Q: What is the target, and where does the binder sit?

A: It is a HicB family antitoxin from a type II toxin-antitoxin system of a Burkholderiales bacterium, possibly a single domain. The binder, a nanobody, covers an acidic helical surface and the neighbouring strands and loops. All structures and binding changes here come from a computer model, not from measurement.

Q: The target sequence is: MERFEYAVKLATAEEGGFVVTCRDLPQLVTQGEDEADALKEAVDAMDEVFAAYMLQGMTFPAPTKAKRGERLVAPPAETVAKAALYVAMREAGITKVQLAKKLGVDEKEVRRLLDPHYGSKLPRIAQAIDALGHRLVIGLETA

The starting nanobody, numbered sequentially like the target, is: DVQLQASGGGSVQAGGSLRLSCVASQNLSIFNLMGWYRQVPGSQRERVALIRGERTKYAGSVEGRFTISRDNAKNSIYLQMNNLKPEDSAVYYCRALGGGMYWGQGTQVTVSS

Computed backbone of the complex, before any changes:
């Protein structure tokens, strides 16, 4: 089962607040004025990193376990679903054009499903994942 | 290591404008957190403006008056400071985070009433 949740480190900043980094996603760096703001910024920064990974054809690294004091962060749930579609496409070895043909839609609609800044409905993302021989599974875990 | 060179400081009367520039010695990733900070002697360094990709964030005291921007082709960030006030007088520093923590040399901004 693929997971799209990564541990972040919050380090106190001399000017107040926290600097946020992620060892599994070296590109991720941001800052917040307090812990809550820093985690909110981390979600947004991770959303941007996910977008770049998908655009550049990069492989998502396996998440490492959170160390003491670290916090688990994921991008918005819609982005996670789109990342799952991206991984399913790479495993199937097909292009956006080929997926569009399988779904009976324009290639632009597939591009939108993979664009984390374009609103897509979960059933449509799940349908695309199903067409690739995968199943989107949504779980509930204790915080 | 990344070296940052800040420039564009100077003296201006209240209500005036200045544009600060910060050039990096190496290519900066779009994921680097870039920013402008300022410090008045005897006070703690204050965060003024941050930019990551296209996302910007400002200190409340400068919001609506200052604009941070980034030119990846020139490895540069800028701070456009409009409607300057005497309380904006400080040494301004640029900073880059990502793969390390790097500070530029300060550039003095002095706003007279």
């Amino acid at each position: 089962m693929e997971r799209f949740e990564y541990a972040v480190k919050l380090a106190t900043a001399e000017e107040g607040g926290f600097v946020v980094t992620c060892r599994d996603l070296p590109q991720l760096v941001t800052q917040g004025e307090d812990e809550a703001d820093a985690l909110k910024e981390a979600v947004d920064a991770m959303d941007e990193v996910f977008a770049a990974y998908m655009l550049q054809g990069m492989t998502f690294p396996a998440p490492t376990k959170a160390k003491r004091g670290e916090r688990l962060v994921a991008p918005p749930a819609e982005t996670v679903a789109k990342a799952a579609l991206y991984v399913a496409m790479r495993e199937a070895g097909i292009t956006k054009v080929q997926l569009a043909k399988k779904l009976g839609v324009d290639e632009k609609e597939v591009r939108r499903l993979l664009d984390p800044h374009y609103g897509s409905k979960l059933p449509r993302i799940a349908q695309a994942i199903d067409a690739l021989g995968h199943r989107l599974v949504i779980g509930l875990e204790t915080a | 290591d990344v070296q940052l060179q800040a420039s564009g400081g100077g003296s201006v009367q209240a209500g005036g404008s200045l544009r600060l520039s910060c050039v990096a010695s190496q290519n900066l990733s779009i994921f680097n957190l870039m920013g402008w900070y300022r410090q008045v002697p005897g006070s703690q360094r204050e965060r003024v403006a941050l930019i990551r990709g296209e996302r910007t964030k400002y200190a409340g005291s400068v919001e609506g008056r200052f604009t941070i921007s980034r030119d990846n082709a020139k490895n540069s960030i800028y701070l456009q400071m409009n409607n300057l006030k005497p309380e904006d007088s400080a040494v301004y520093y640029c900073r880059a985070l990502g793969g390390g923590m790097y500070w530029g040399q300060g550039t003095q901004v002095t706003v007279s009433s």

Is p.Glu54Trp something I'd regret ordering?

A: Probably; predicted binding gets far worse. The binder's Glu54, in CDR2, has no steady target contact, and with tryptophan there the complex cannot be placed reliably. No lost contact explains this. The starting sequence remains the working design.

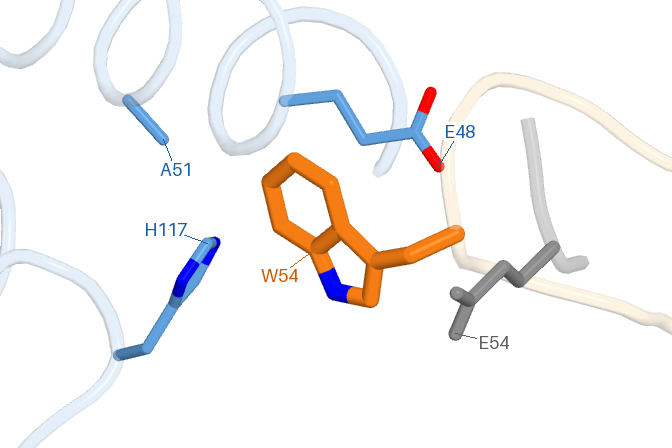
The p.Glu54Trp substitution is shown near target Glu48, Ala51 and His117, with the old side chain gray, the new one orange and target residues blue. In every panel, a dashed line is a polar contact in that particular model; the text counts only contacts that most of the models share.

Q: Is p.Leu97Val worth synthesizing for tighter binding?

A: No, it is predicted to bind far worse. The binder's Leu97, in CDR3, rests against target Val19 and Val29, while the valine variant finds no dependable binding position. The shorter side chain may fail to reach this hydrophobic patch.

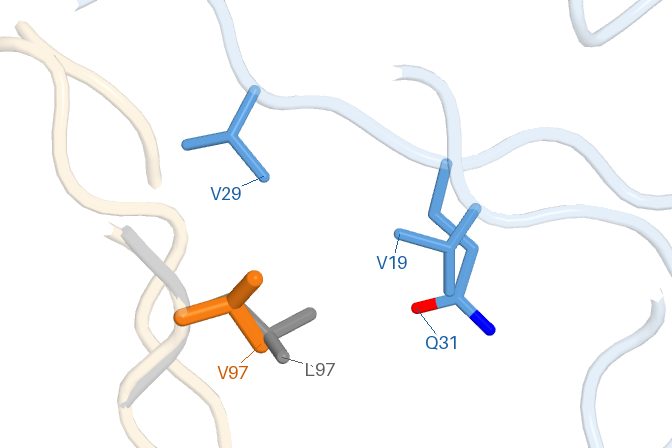
The p.Leu97Val variant is overlaid on the earlier design's pose, with target Val19, Val29 and Gln31.

Q: Does p.Ile30Arg make a better or a worse binder?

A: Neither; predicted binding stays comparable. Neither side chain at this CDR1 position holds a target contact. Nearby, binder Phe31 leaves target Gln27, Val49 and Ala52, while binder Asn32 gains a hydrogen bond to the target's Val29 backbone and touches Ala45. These shifts may offset each other, and the substitution is not kept.

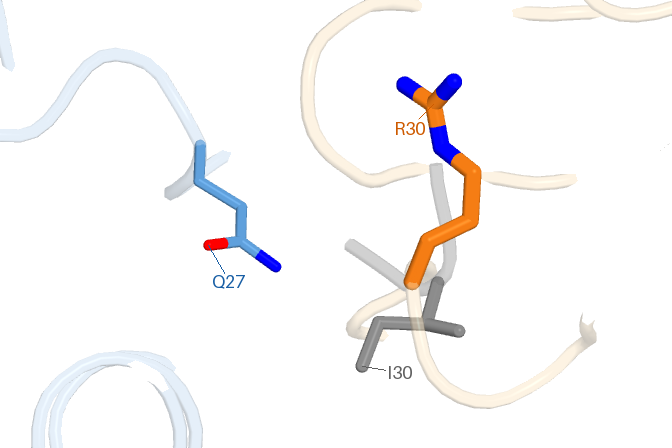
The p.Ile30Arg substitution is shown with target Gln27.

Q: True or false: p.Ile30Arg/p.Asn32Gly binds less tightly than the working design.

A: True, by prediction. In CDR1, Arg30 still has no steady partner, Gly32 only grazes the target, much as Asn32 does, and Phe31 again loses its contacts. Since p.Ile30Arg alone is neutral, glycine seems costly in this setting, perhaps because the compensating Asn32 contacts are missing.

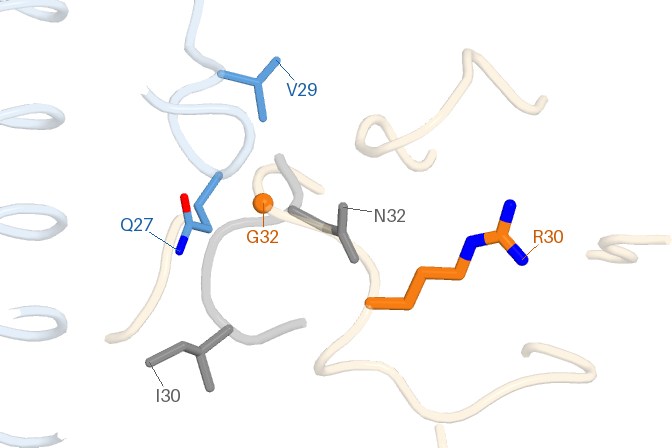
The p.Ile30Arg/p.Asn32Gly substitutions are shown with target Gln27 and Val29.

Q: What verdict would you give p.Phe31Tyr/p.Arg52Leu?

A: Strongly unfavourable; predicted binding drops, and no reliable complex emerges. The binder's Phe31 lies against target Gln27, Val49 and Ala52. Its Arg52, in CDR2, hydrogen-bonds to target Thr30 and forms salt bridges with Glu41 and Asp44. Leucine can do neither, and tyrosine adds a hydroxyl beside a partly nonpolar surface, but the two effects cannot be separated.

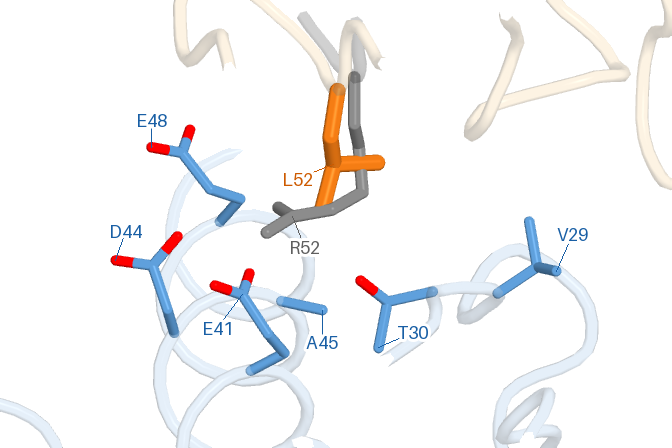
The p.Arg52Leu substitution is overlaid on the earlier design's pose, with target Val29, Thr30, Glu41, Asp44, Ala45 and Glu48.

Q: True or false: p.Arg55Glu changes binding very little.

A: False; predicted binding deteriorates sharply. The binder's Arg55, in CDR2, forms salt bridges with target Glu41 and Asp44. The glutamate variant has no trustworthy pose, plausibly because those acids repel its negative charge.

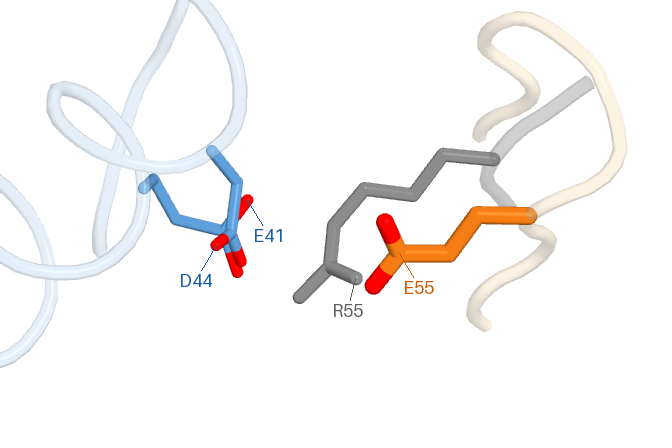
The p.Arg55Glu substitution is shown with target Glu41 and Asp44.

Q: Would I regret ordering p.Leu50Ile?

A: Probably; predicted binding gets far worse. Both side chains at this CDR2 position only brush target Gln31, so the contacts leave the drop unexplained. Isoleucine branches closer to the backbone and might disturb the binder's local shape.

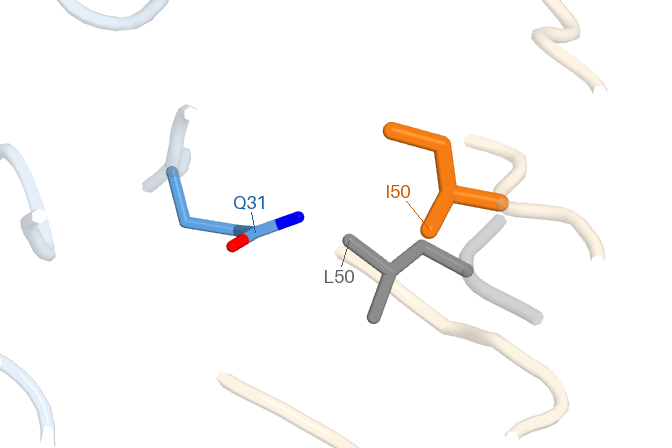
The p.Leu50Ile substitution is shown with target Gln31.

Q: Is p.Arg55Lys worth making for tighter binding?

A: No, it is expected to bind worse, though the loss is smaller than with glutamate. Lysine keeps the salt bridges to target Glu41 and Asp44. Charge therefore seems only part of the requirement, and arginine's broad guanidinium group may engage the two acids better.

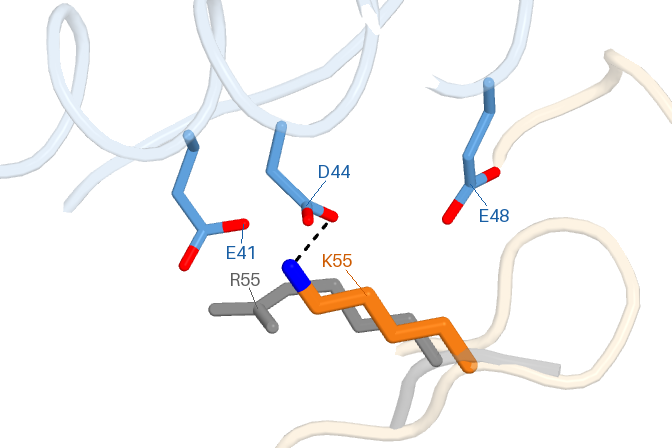
The p.Arg55Lys substitution is shown with target Glu41, Asp44 and Glu48.

Q: Does p.Glu54Trp/p.Leu97Val give a better or a worse binder?

A: A far worse one, by prediction. As with each substitution alone, the complex has no dependable arrangement. Nothing suggests that Trp54 makes up for losing Leu97's contact with target Val19 and Val29.

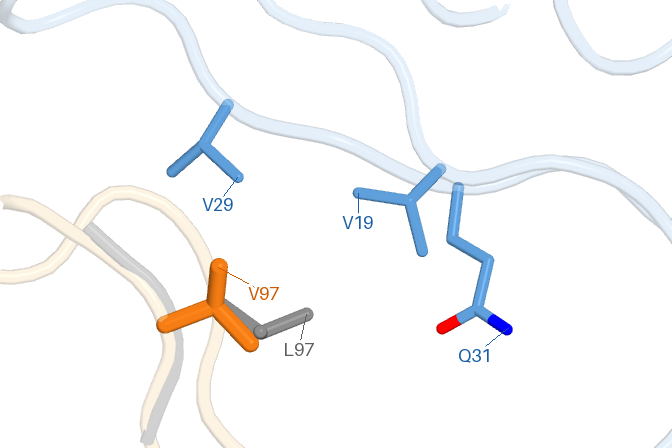
The p.Leu97Val substitution is overlaid on the earlier design's pose, with target Val19, Val29 and Gln31.

Q: True or false: p.Glu54Trp/p.Arg95Gly binds less tightly than the working design.

A: True, it is predicted to bind less tightly. The binder's Trp54 merely grazes target His117, and glycine in CDR3 removes Arg95's salt bridge to target Glu15. Binder Arg47 and Leu97 gain contacts with target Gln31, apparently too little to compensate. The loss is milder than with p.Glu54Trp alone, so it cannot simply be blamed on the missing salt bridge.

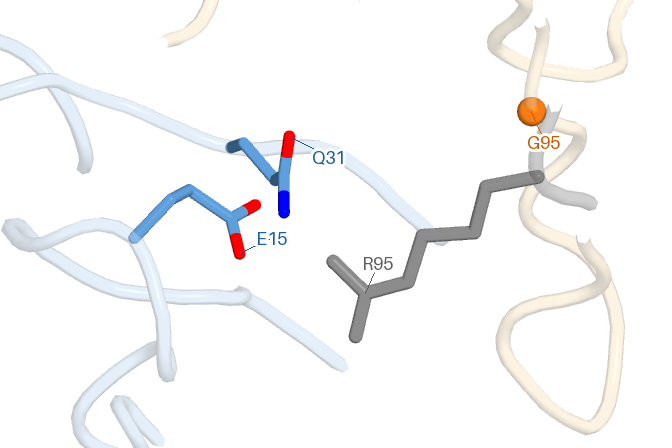
The p.Arg95Gly substitution is shown with target Glu15 and Gln31.

Q: What is your verdict on p.Gly53Leu/p.Glu54Trp?

A: Favourable; predicted binding goes up, and this becomes the working design. Two CDR2 positions without steady contacts now both lie against target Glu48 and hydrogen-bond to it through their backbones. Trp54 also covers target Ala51, Ala52 and His117, a surface suited to a broad aromatic ring. In CDR1, Phe31 loses its contacts while Asn32 settles against target Gln27 and Val29.

Tryptophan alone fares badly, so its benefit appears to depend on Leu53, which may steady the loop by replacing a flexible glycine. No variant tests Leu53 alone.

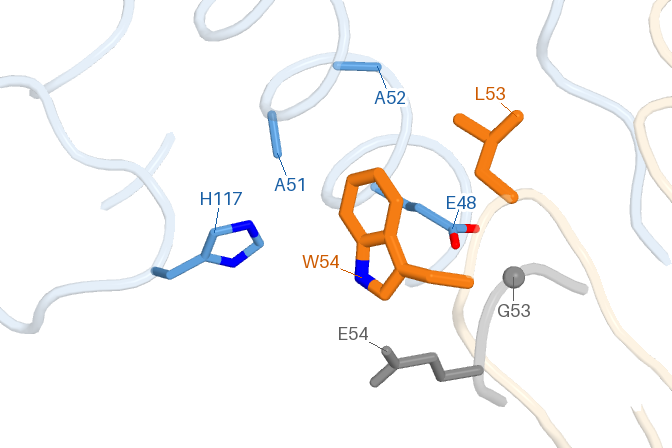
The p.Gly53Leu/p.Glu54Trp substitutions are shown with target Glu48, Ala51, Ala52 and His117.

Q: True or false: compared with the working design, p.Gly100Ser changes binding very little.

A: False; predicted binding improves, and the serine is carried forward. Neither residue at this CDR3 position has a steady target contact. In the binder's framework, however, Gln44 regains its contact with target Glu15, and Arg47 its salt bridge to that residue. The effect is presumably indirect, perhaps through a less flexible CDR3.

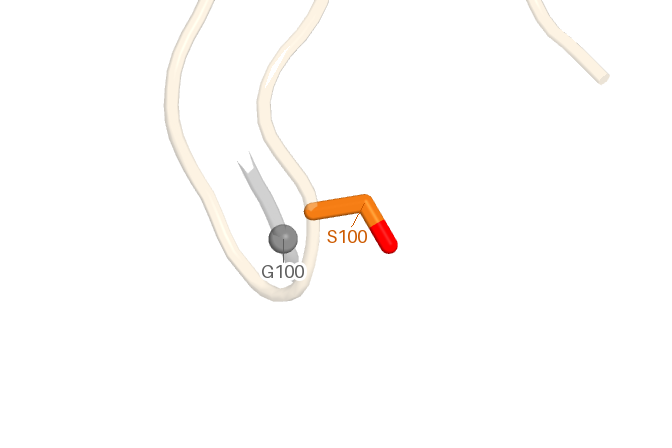
The p.Gly100Ser substitution is shown, with no target residue close enough to draw.

Q: Is p.Leu53Lys/p.Lys57Phe an order I'd regret?

A: Probably; predicted binding gets far worse. In CDR2, Lys53 hardly reaches target Glu48 and lacks Leu53's backbone hydrogen bond, despite its complementary charge. Phe57 still touches target Glu41 but cannot form Lys57's salt bridges to Asp37 and Glu41. Binder Phe31 returns to the target, while Asn32 loses its contacts and Tyr37 its hydrogen bond to target Gln31. Either substitution, or both, could be responsible.

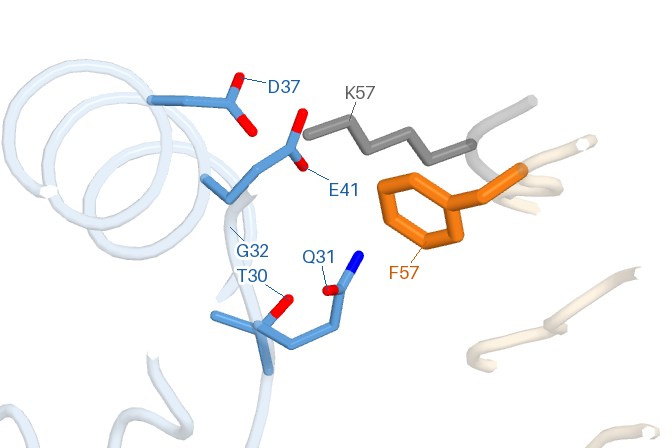
The p.Lys57Phe substitution is shown with target Thr30, Gln31, Gly32, Asp37 and Glu41.

Q: Is p.Leu50Ala worth synthesizing?

A: No, it is predicted to bind worse. Alanine gives up leucine's faint contact with target Gln31. Although binder Arg95 gains a hydrogen bond to Gln31, binder Gln44 and Arg47 lose interactions with target Glu15. Together with the isoleucine result, this suggests that leucine's shape supports the surrounding binding surface.

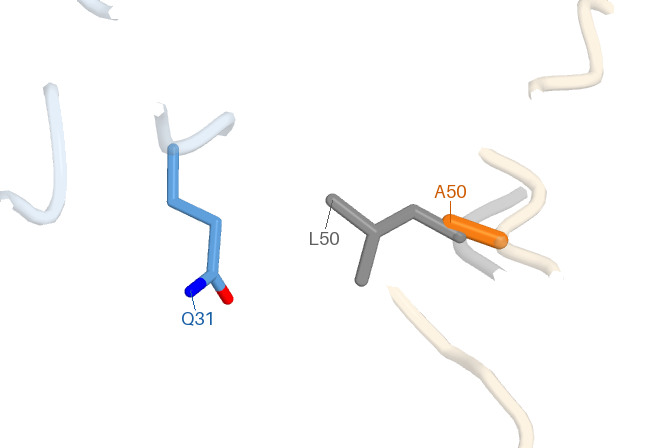
The p.Leu50Ala substitution is shown with target Gln31.

Q: Does p.Asn32Gly make the working design a better or a worse binder?

A: A better one, by prediction, and it is kept. Glycine only skims target Gln27 and Val29, where Asn32 sits snugly, while binder Tyr37 regains contact with target Glu15. The contacts do not fully explain the gain. Glycine is unfavourable alongside Arg30 in the starting design, so its value seems to depend on context, possibly on the remodelled CDR2.

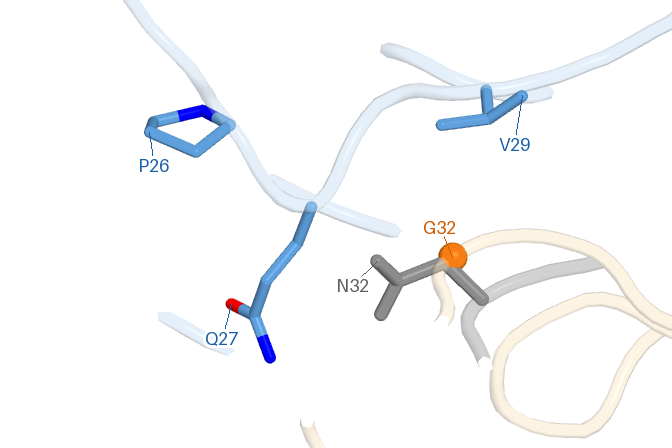
The p.Asn32Gly substitution is shown with target Pro26, Gln27 and Val29.

Q: Which design is best overall?

A: The one carrying p.Asn32Gly/p.Gly53Leu/p.Glu54Trp/p.Gly100Ser. It is predicted to bind far better than the starting nanobody, with a confidently modelled interface.

Its sequence is: DVQLQASGGGSVQAGGSLRLSCVASQNLSIFGLMGWYRQVPGSQRERVALIRLWRTKYAGSVEGRFTISRDNAKNSIYLQMNNLKPEDSAVYYCRALGGSMYWGQGTQVTVSS

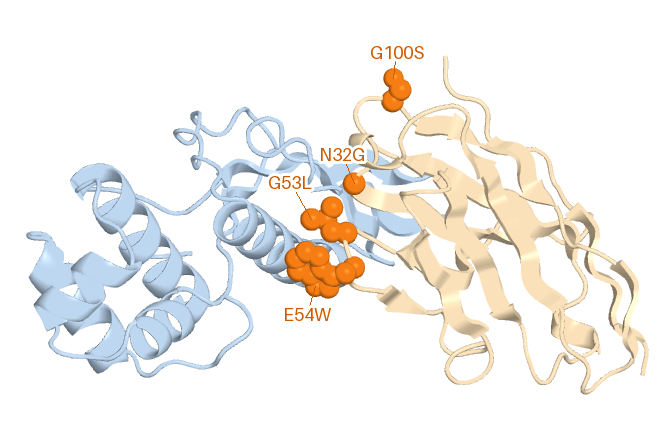
The whole final complex shows the target in pale blue and the binder in pale orange, with side chains that differ from the start as orange spheres.

Q: What does this target want from a binder?

A: The predictions favour positive side chains facing its acidic helix. Binder Arg52, Arg55 and Lys57 together pair with target Asp37, Glu41, Asp44, Asp47 and Glu48, and arginine beats lysine at position 55. Between them, binder Leu53 and Trp54 work as a pair, offering backbone hydrogen bonds to target Glu48 and an aromatic ring for Ala51, Ala52 and His117.

At the other side of the site, binder Tyr37, Gln44, Arg47 and Arg95 surround target Glu15, while Leu33 and Leu97 supply nonpolar contact with the target's strands. Leu50, Ser100 and, in this background, Gly32 are favoured despite little direct contact.

The predictions argue against an acid at binder position 55, shortening Leu97, replacing Leu50 with isoleucine or alanine, and adding Trp54 without Leu53. Variants that remove the charge at 52 or 57 also fare badly, though each carries a second substitution.